Target, an AraC family transcriptional regulator from an unclassified Pseudomonas (possibly a single domain): MAHVQHNAAHASATETSKTTTGGLSPWRESLVKKLILDGLSETLEVTELARACALSRSHFSRAFKCSTGQSPQDWIRCQRIARAKQLIQNTDLSLTKISLECGFCDQAHFCHIFTRSEGINPFAWRCRVLRARPCLNQAST

Starting minibinder, 78 residues: SSSEISFEQFVKIAKEILKKLEEKGGKGTVTFLGLEAEGKEMIEFLRAKIKDRSSRLFMRRARKVPDDEYRKAIKELQ

This is the structural model for those sequences.
Amino acid sequence: MAHVQHNAAHASATETSKTTTGGLSPWRESLVKKLILDGLSETLEVTELARACALSRSHFSRAFKCSTGQSPQDWIRCQRIARAKQLIQNTDLSLTKISLECGFCDQAHFCHIFTRSEGINPFAWRCRVLRARPCLNQAST
Amino acid sequence: SSSEISFEQFVKIAKEILKKLEEKGGKGTVTFLGLEAEGKEMIEFLRAKIKDRSSRLFMRRARKVPDDEYRKAIKELQ
């Protein structure tokens, strides 16, 4: 519970956000999040996301930030970094391939954004997580 | 499998769903694109999408939905 005190609206009642005095309805929020997650490897334009929700760009951007606490661009960036971390941990793909798979325009841009997010470049991050994996025989007594 | 629907096929499906929702006055919920929505909201949404051929991101997803999901949505609205 304590981890999710971001987005202030802690408890209970504000789940009526589907009436959307300021936010996206639950259905629109789910739709646009699915569109983003399914399309991370491609260009994702805020105008097209808004259009997919049948909302103007300005309305969509305000409502998305109200519902998620982040602009659409920031939310997309966070999801791309999360996907990159999964690929680094779970595959042997080159950083070039990972950057393209996550929708970055090139490896240099990917490295810059990843470093600002994680504090170290993605190559160093990969080395750290691979060395941190437990040994296969650590359970032997 | 192979068949992605065209915008015109989507419009036919959307109009059928819209008609059934309007007959119910928008009451209740409907599952559309694998997501549950209130009928009133879906009426508003489908009216907009029927007119919006150029919503390419939405149509990319809508084209890939299996035919049985659309038929299931229509059956749900009996």

The target site was mostly helical, with a hydrophobic surface formed by Trp27, Leu31, Leu35, Leu44, Leu49 and Ala52, bordered by charged residues including Arg28, Lys34, Glu42, Glu48 and Arg51. The binder covered Trp27 with its second strand and second helix, while its third helix reached toward target Leu44. All structures and binding effects here were computed and would need experiments to confirm them. Each variant mutated the binder and was compared with the incumbent, the best design so far.

Variant 1 changed Leu35 to Phe, Phe45 to Tyr, Lys49 to Arg and Leu57 to Phe. Predicted affinity fell sharply, and no reliable complex emerged. All four original residues had touched the target, with Leu35 and Phe45 both against its Trp27 and Leu31, so the larger replacements may have crowded the interface.

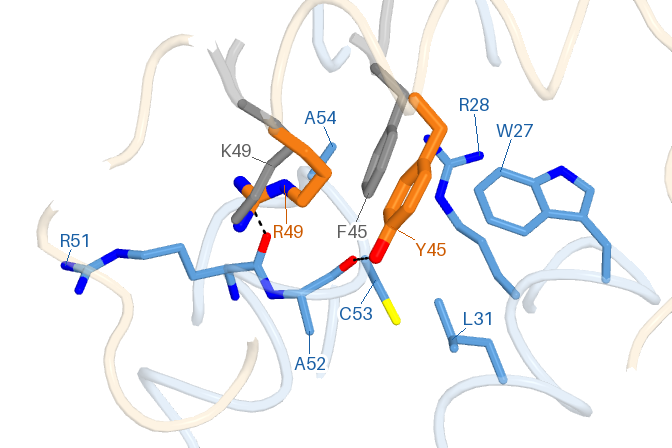
Phe45 to Tyr and Lys49 to Arg near target Trp27, Leu31 and Arg51, with old side chains gray, new ones orange and target residues blue. Only one of the repeated predictions is pictured each time, with dashes for its possible hydrogen bonds; the text goes by what most predictions agree on, which may be fewer bonds.

Variant 2, with Glu41 to Asp, Ser55 to Met, Phe58 to Tyr and Arg61 to Glu, was strongly disfavored by the calculation. Its placement was uncertain. Reversing the charge near target Lys34 could have relieved repulsion, but the shorter Asp might not have reached target Ser25 and Arg28 as Glu41 had.

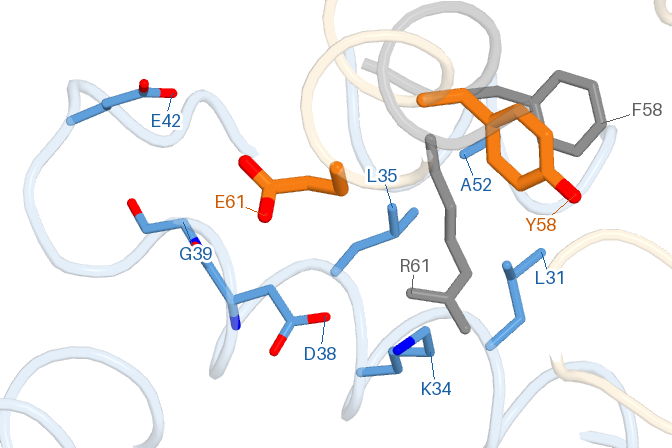
Arg61 to Glu and Phe58 to Tyr, with target Lys34, Leu35 and Ala52.

Variant 3 combined Phe32 to Asn, Glu36 to Ser, Glu38 to Arg and Arg60 to Ile. The predicted effect was strongly negative, with no dependable binding geometry. Only Arg60 had made a substantial contact, a salt bridge to target Glu42 that Ile could not form, though the strand mutations may also have mattered.

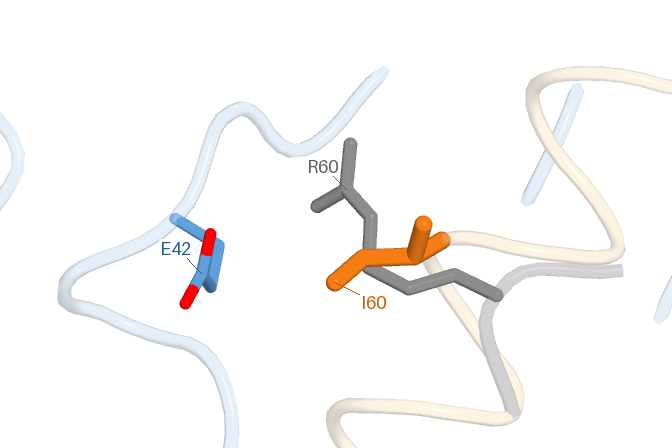
Arg60 to Ile beside target Glu42.

For variant 4, Glu44 to Gln and Leu57 to Tyr, predicted affinity was lower. Tyr57 kept Leu's packing on target Leu44, Glu48 and Leu49 and added hydrogen bonds to the backbone of Thr43 and Glu45. Binder Arg56 gained a salt bridge to target Glu45, while binder Ser55 left target Arg51 and position 44 lost its faint contact with target Arg28. These contacts did not readily explain the decline.

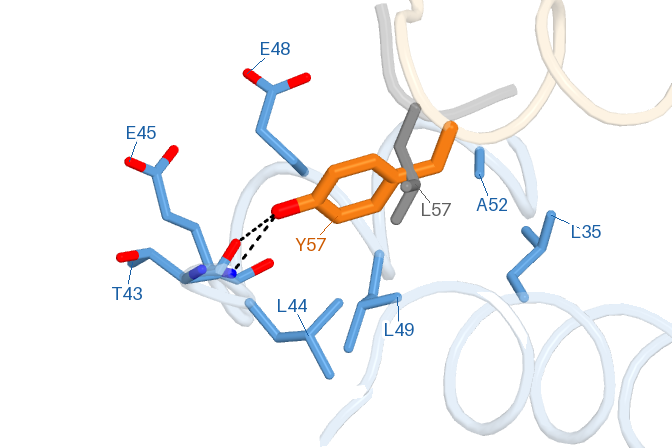
Leu57 to Tyr among target Thr43, Leu44, Glu45, Glu48 and Leu49.

Variant 5 carried Glu36 to Gln, Glu44 to Leu, Leu57 to Phe and Phe58 to Lys, and was predicted to be very harmful. It could not be positioned with confidence. Phe58 had rested on target Ala52, a nonpolar spot that plausibly suited a charged Lys poorly.

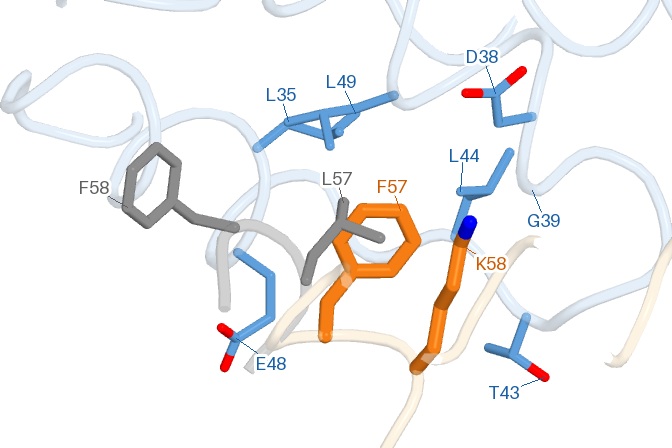
Leu57 to Phe and Phe58 to Lys, with target Leu35, Leu44 and Leu49.

In variant 6, Phe32 to Trp and Glu44 to Leu, predicted affinity fell steeply. No clear pose remained. The original residues had only grazed target Trp27 and Arg28, respectively, leaving the size of the loss unexplained.

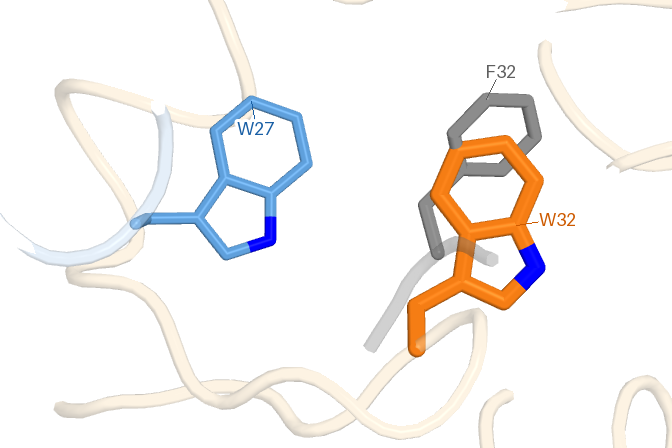
Phe32 to Trp next to target Trp27.

Variant 7 introduced Glu44 to Pro, Phe45 to Tyr, Lys49 to Leu and Leu57 to Phe. The calculation disfavored it heavily. Tyr45 hydrogen-bonded to the backbone of target Ala52 but lost the packing on target Leu31, and binder Leu49 gave up Lys's hydrogen bond to the target Arg51 backbone. Phe57 traded target Glu48 for Leu35. New polar contacts from binder Ser55 and Arg61 evidently did not compensate, and proline may have strained the second helix.

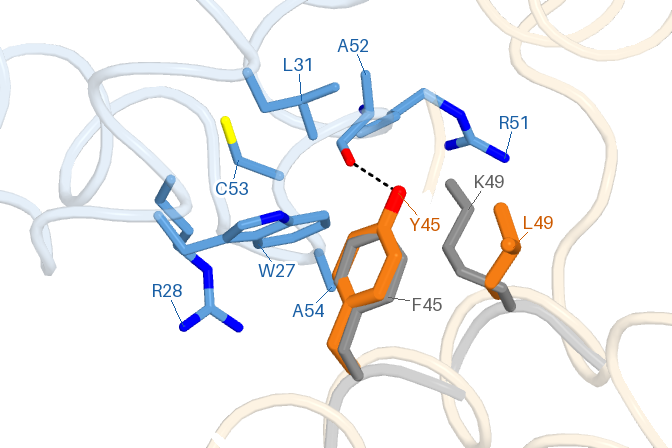
Phe45 to Tyr and Lys49 to Leu, with target Leu31, Arg51 and Ala52.

Variant 8 made Glu41 to Asp, Glu44 to Leu, Phe45 to Gly and Leu57 to Gln. Predicted affinity was far lower, and the pose was unresolved. Gly removed the ring that had spanned target Trp27, Leu31, Cys53 and Ala54, probably leaving a cavity and loosening the helix.

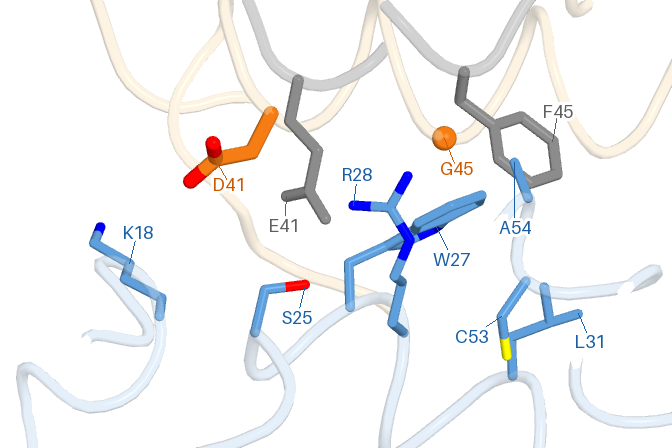
Phe45 to Gly and Glu41 to Asp, laid onto the incumbent's pose near target Trp27, Arg28 and Leu31.

With Ala37 to Val, Glu41 to Ile, Phe45 to Tyr and Phe58 to Val, variant 9 had a strongly negative predicted effect. No trustworthy arrangement was found. Three mutations altered residues packed on target Trp27, and Ile could reproduce neither Glu41's hydrogen bond to target Ser25 nor its salt bridge to Arg28.

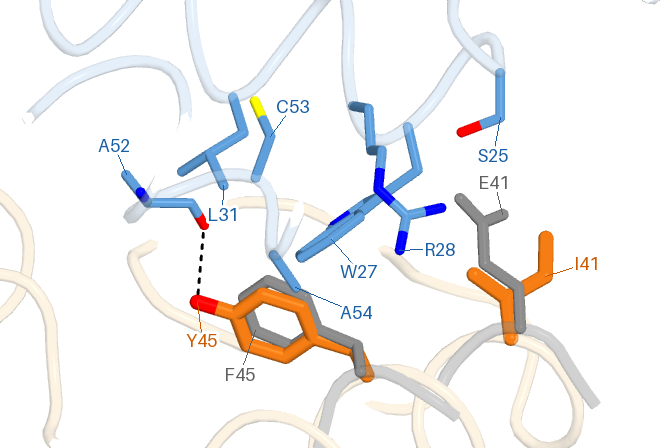
Phe45 to Tyr and Glu41 to Ile around target Ser25, Trp27 and Arg28.

Variant 10 comprised Glu41 to Ile, Phe45 to Asn, Lys49 to Thr and Phe58 to Asp, and was predicted to be severely harmful. Its binding mode was uncertain too. Two aromatic rings facing nonpolar target surface became small polar groups, which are costly to bury.

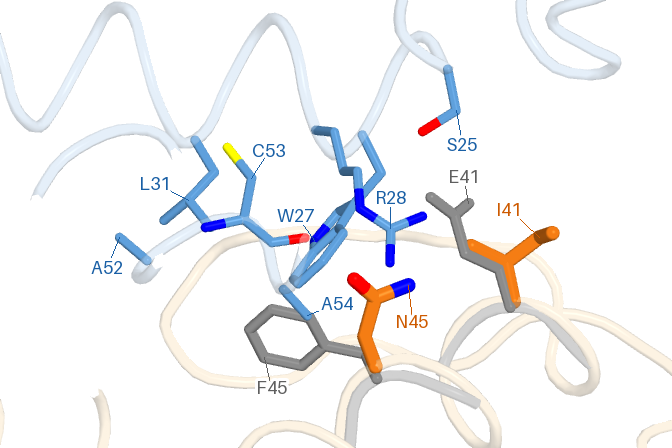
Phe45 to Asn and Glu41 to Ile, overlaid on the incumbent's pose with target Ser25, Trp27 and Leu31.

Variant 11 changed Leu35 to Val, Phe45 to Leu, Ser54 to Pro and Arg61 to Tyr. Predicted affinity fell a long way. Val35 no longer reached target Ser30, Leu45 kept only target Trp27, and Pro54 lost the hydrogen bond to target Arg51. Tyr61 removed a like-charge pairing with target Lys34 and packed on Asp38, but binder Glu41 and Phe58 lost target Ser25 and Ala52, respectively. Thinner packing around Trp27 was a plausible contributor.

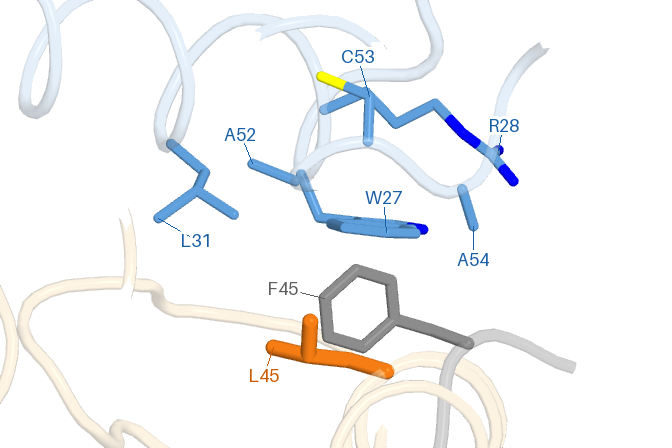
Phe45 to Leu facing target Trp27, Leu31, Cys53 and Ala54.

Variant 12, Ala48 to Glu and Lys49 to Leu, was markedly disfavored by the calculation. The new Glu packed on target Ala54, but the new Leu made no lasting contact in place of Lys's hydrogen bond to the target Arg51 backbone. Although binder Phe32 settled against target Trp27, binder Glu41 lost its salt bridge to target Arg28, so the damage may have extended beyond the mutated positions.

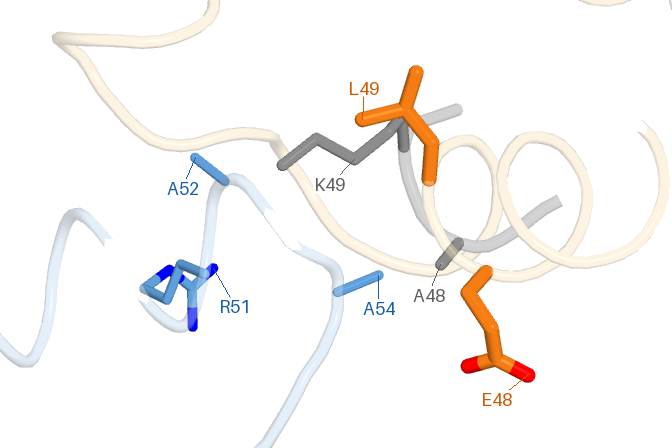
Lys49 to Leu and Ala48 to Glu beside target Arg51, Ala52 and Ala54.

Variant 13 paired Lys49 to Glu with Phe58 to Arg. Predicted affinity was much lower, without a credible pose. Glu could not donate Lys's hydrogen bond to the target backbone, and Arg put a charge where a ring had met target Ala52. Either could have contributed.

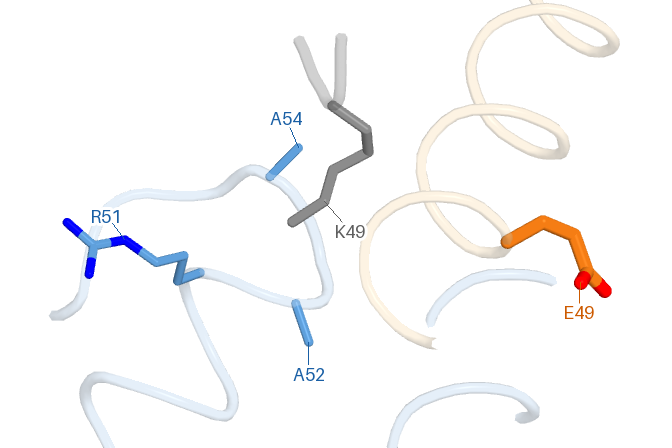
Lys49 to Glu, placed on the incumbent's pose near target Arg51 and Ala52.

In variant 14, Leu33 to Met and Leu35 to Met, predicted affinity rose. Met33, like Leu before it, only brushed target Leu31. Met35 kept target Trp27 and Ser30, exchanged Leu31 for Pro26, and made a backbone hydrogen bond to Trp27. Binder Phe32 gained packing and a backbone hydrogen bond there too, and binder Phe58 reached target Leu31, though binder Glu41 lost its packing on Trp27. Flexible, unbranched Met may have let the strands fit more closely. Both mutations were carried into the new incumbent.

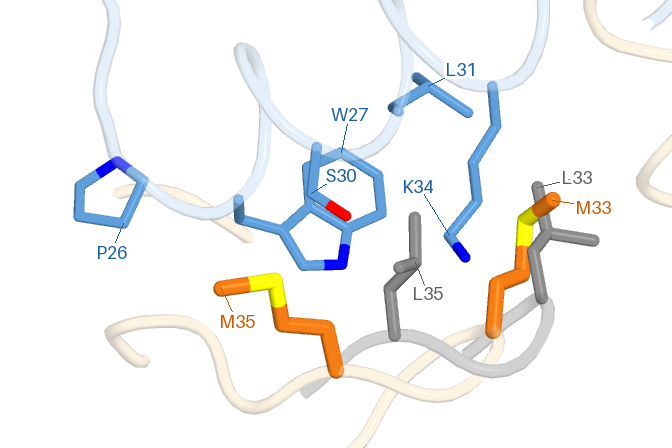
Leu35 to Met and Leu33 to Met, with target Pro26, Trp27, Ser30 and Leu31.

Variant 15 added Met33 to Ser, Ala37 to Val, Phe45 to Leu and Leu57 to Arg. The predicted effect was heavily negative, and the complex was poorly defined. Enlarging Ala37 while shrinking Phe45 may have spoiled the fit around target Trp27, which both had touched.

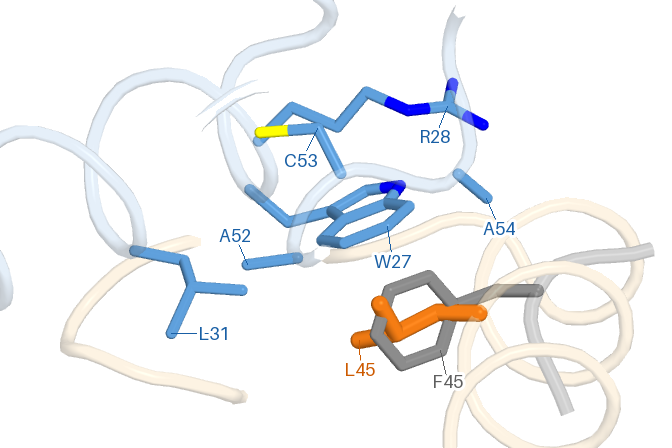
Phe45 to Leu near target Trp27, Leu31 and Cys53.

Variant 16 brought Val30 to Leu, Met42 to Phe, Arg56 to Ser and Leu57 to Lys, and was favored by the calculation. The binder shifted on the target. Ser56 hydrogen-bonded to target Glu48, which Arg had scarcely reached, and Lys57 exchanged packing on target Leu44, Glu48 and Leu49 for a salt bridge to Glu42. Binder Phe58 now covered that patch. Phe42 retained Met's contact with target Trp27, and position 30 stayed out of contact.

Binder Met33 also settled onto target Ser30, Leu31 and Lys34, while both backbone hydrogen bonds to Trp27 disappeared. Better pairing with the target's acidic edge may have helped, but no mutation was tested alone. All four were kept, making this the incumbent.

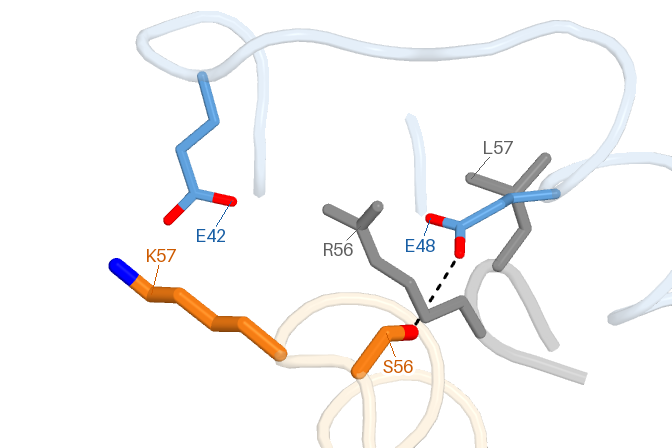
Leu57 to Lys and Arg56 to Ser by target Glu42 and Glu48, with the old binder laid onto the new pose.

Variant 17, Glu36 to Asp and Glu41 to Arg, was predicted to be highly harmful. No convincing pose survived. Glu36 had hardly engaged the target, whereas Arg41 replaced the acidic partner of target Arg28 with a like charge, making repulsion a likely explanation.

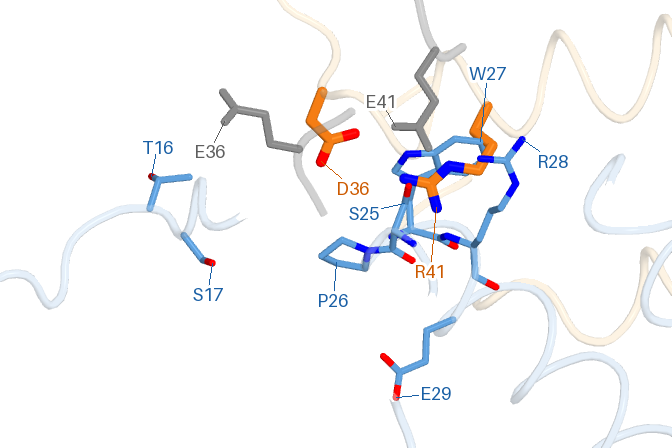
Glu41 to Arg and Glu36 to Asp, superposed on the incumbent's pose near target Ser25, Trp27 and Arg28.

For variant 18, Met33 to Ala, Met35 to Gly, Lys49 to Ile and Asp52 to Gln, predicted affinity fell drastically. Its position was indeterminate. Truncating both methionines removed side chains that had covered target Pro26, Trp27, Ser30, Leu31 and Lys34, and neutral Gln could not keep Asp52's salt bridge to target Arg51.

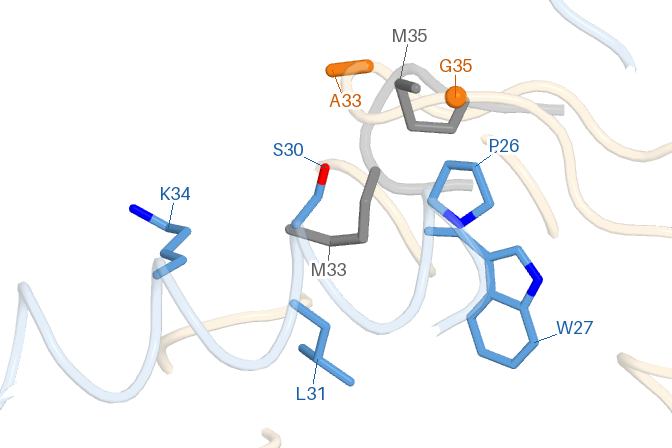
Met33 to Ala and Met35 to Gly, set on the incumbent's pose with target Pro26, Trp27, Leu31 and Lys34.

Variant 19 changed Lys49 to Arg, Ser56 to Thr, Phe58 to His and Val65 to Phe. Predicted affinity was substantially lower. Arg49 packed on target Ala52, and Thr56 preserved the hydrogen bond to target Glu48. His58 gained a hydrogen bond to the target Thr43 backbone but lost Phe's packing on target Leu35, Leu49 and Ala52. Binder Phe65 and Arg61 also lost contacts with Leu35, suggesting that uncovering this hydrophobic surface was costly.

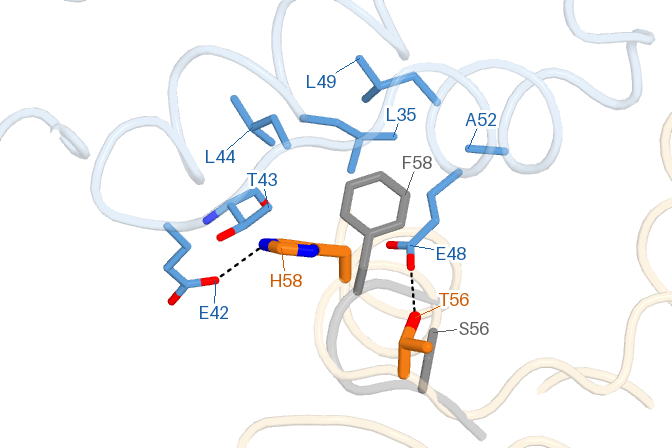
Phe58 to His and Ser56 to Thr, with target Leu35, Thr43, Glu48, Leu49 and Ala52.

Variant 16 was the best overall, with a confidently modelled interface and far higher predicted affinity than the start. It carried Val30 to Leu, Leu33 to Met, Leu35 to Met, Met42 to Phe, Arg56 to Ser and Leu57 to Lys.

Final sequence: SSSEISFEQFVKIAKEILKKLEEKGGKGTLTFMGMEAEGKEFIEFLRAKIKDRSSSKFMRRARKVPDDEYRKAIKELQ

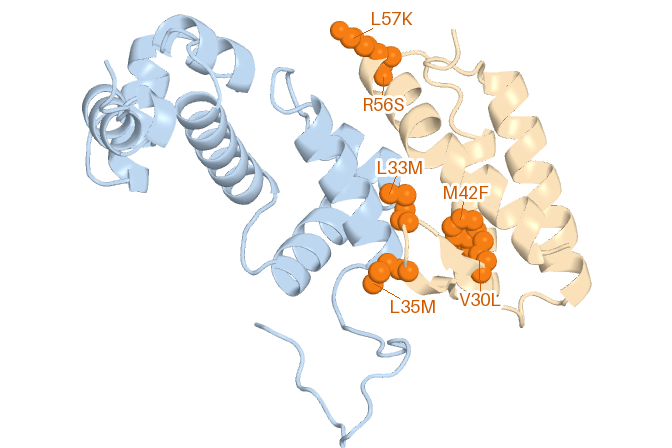
The final complex, with the target pale blue, the binder pale orange and side chains differing from the start as orange spheres.

The predictions favored two hydrophobic clusters. Binder Phe32, Met35, small Ala37, Phe42 and Phe45 surrounded target Trp27, with flexible Met33 covering nearby Leu31. Binder Phe58 spanned target Leu35, Leu44, Leu49 and Ala52, supported by Ala62 and Val65 on Leu35. Around these, the favored design offered complementary polar groups: acidic Glu41 for target Ser25 and Arg28, acidic Asp52 for target Arg51, a hydroxyl at 56 for target Glu48, and basic Lys57 and Arg61 for target Glu42.

The calculations argued against replacing Phe45 or Phe58, particularly with smaller or polar residues, against truncating the methionines, and against shortening Glu41 or removing its negative charge. Extra hydrogen bonds did not rescue variants that gave up hydrophobic packing. Since every variant combined mutations, these preferences for individual positions remained inferences.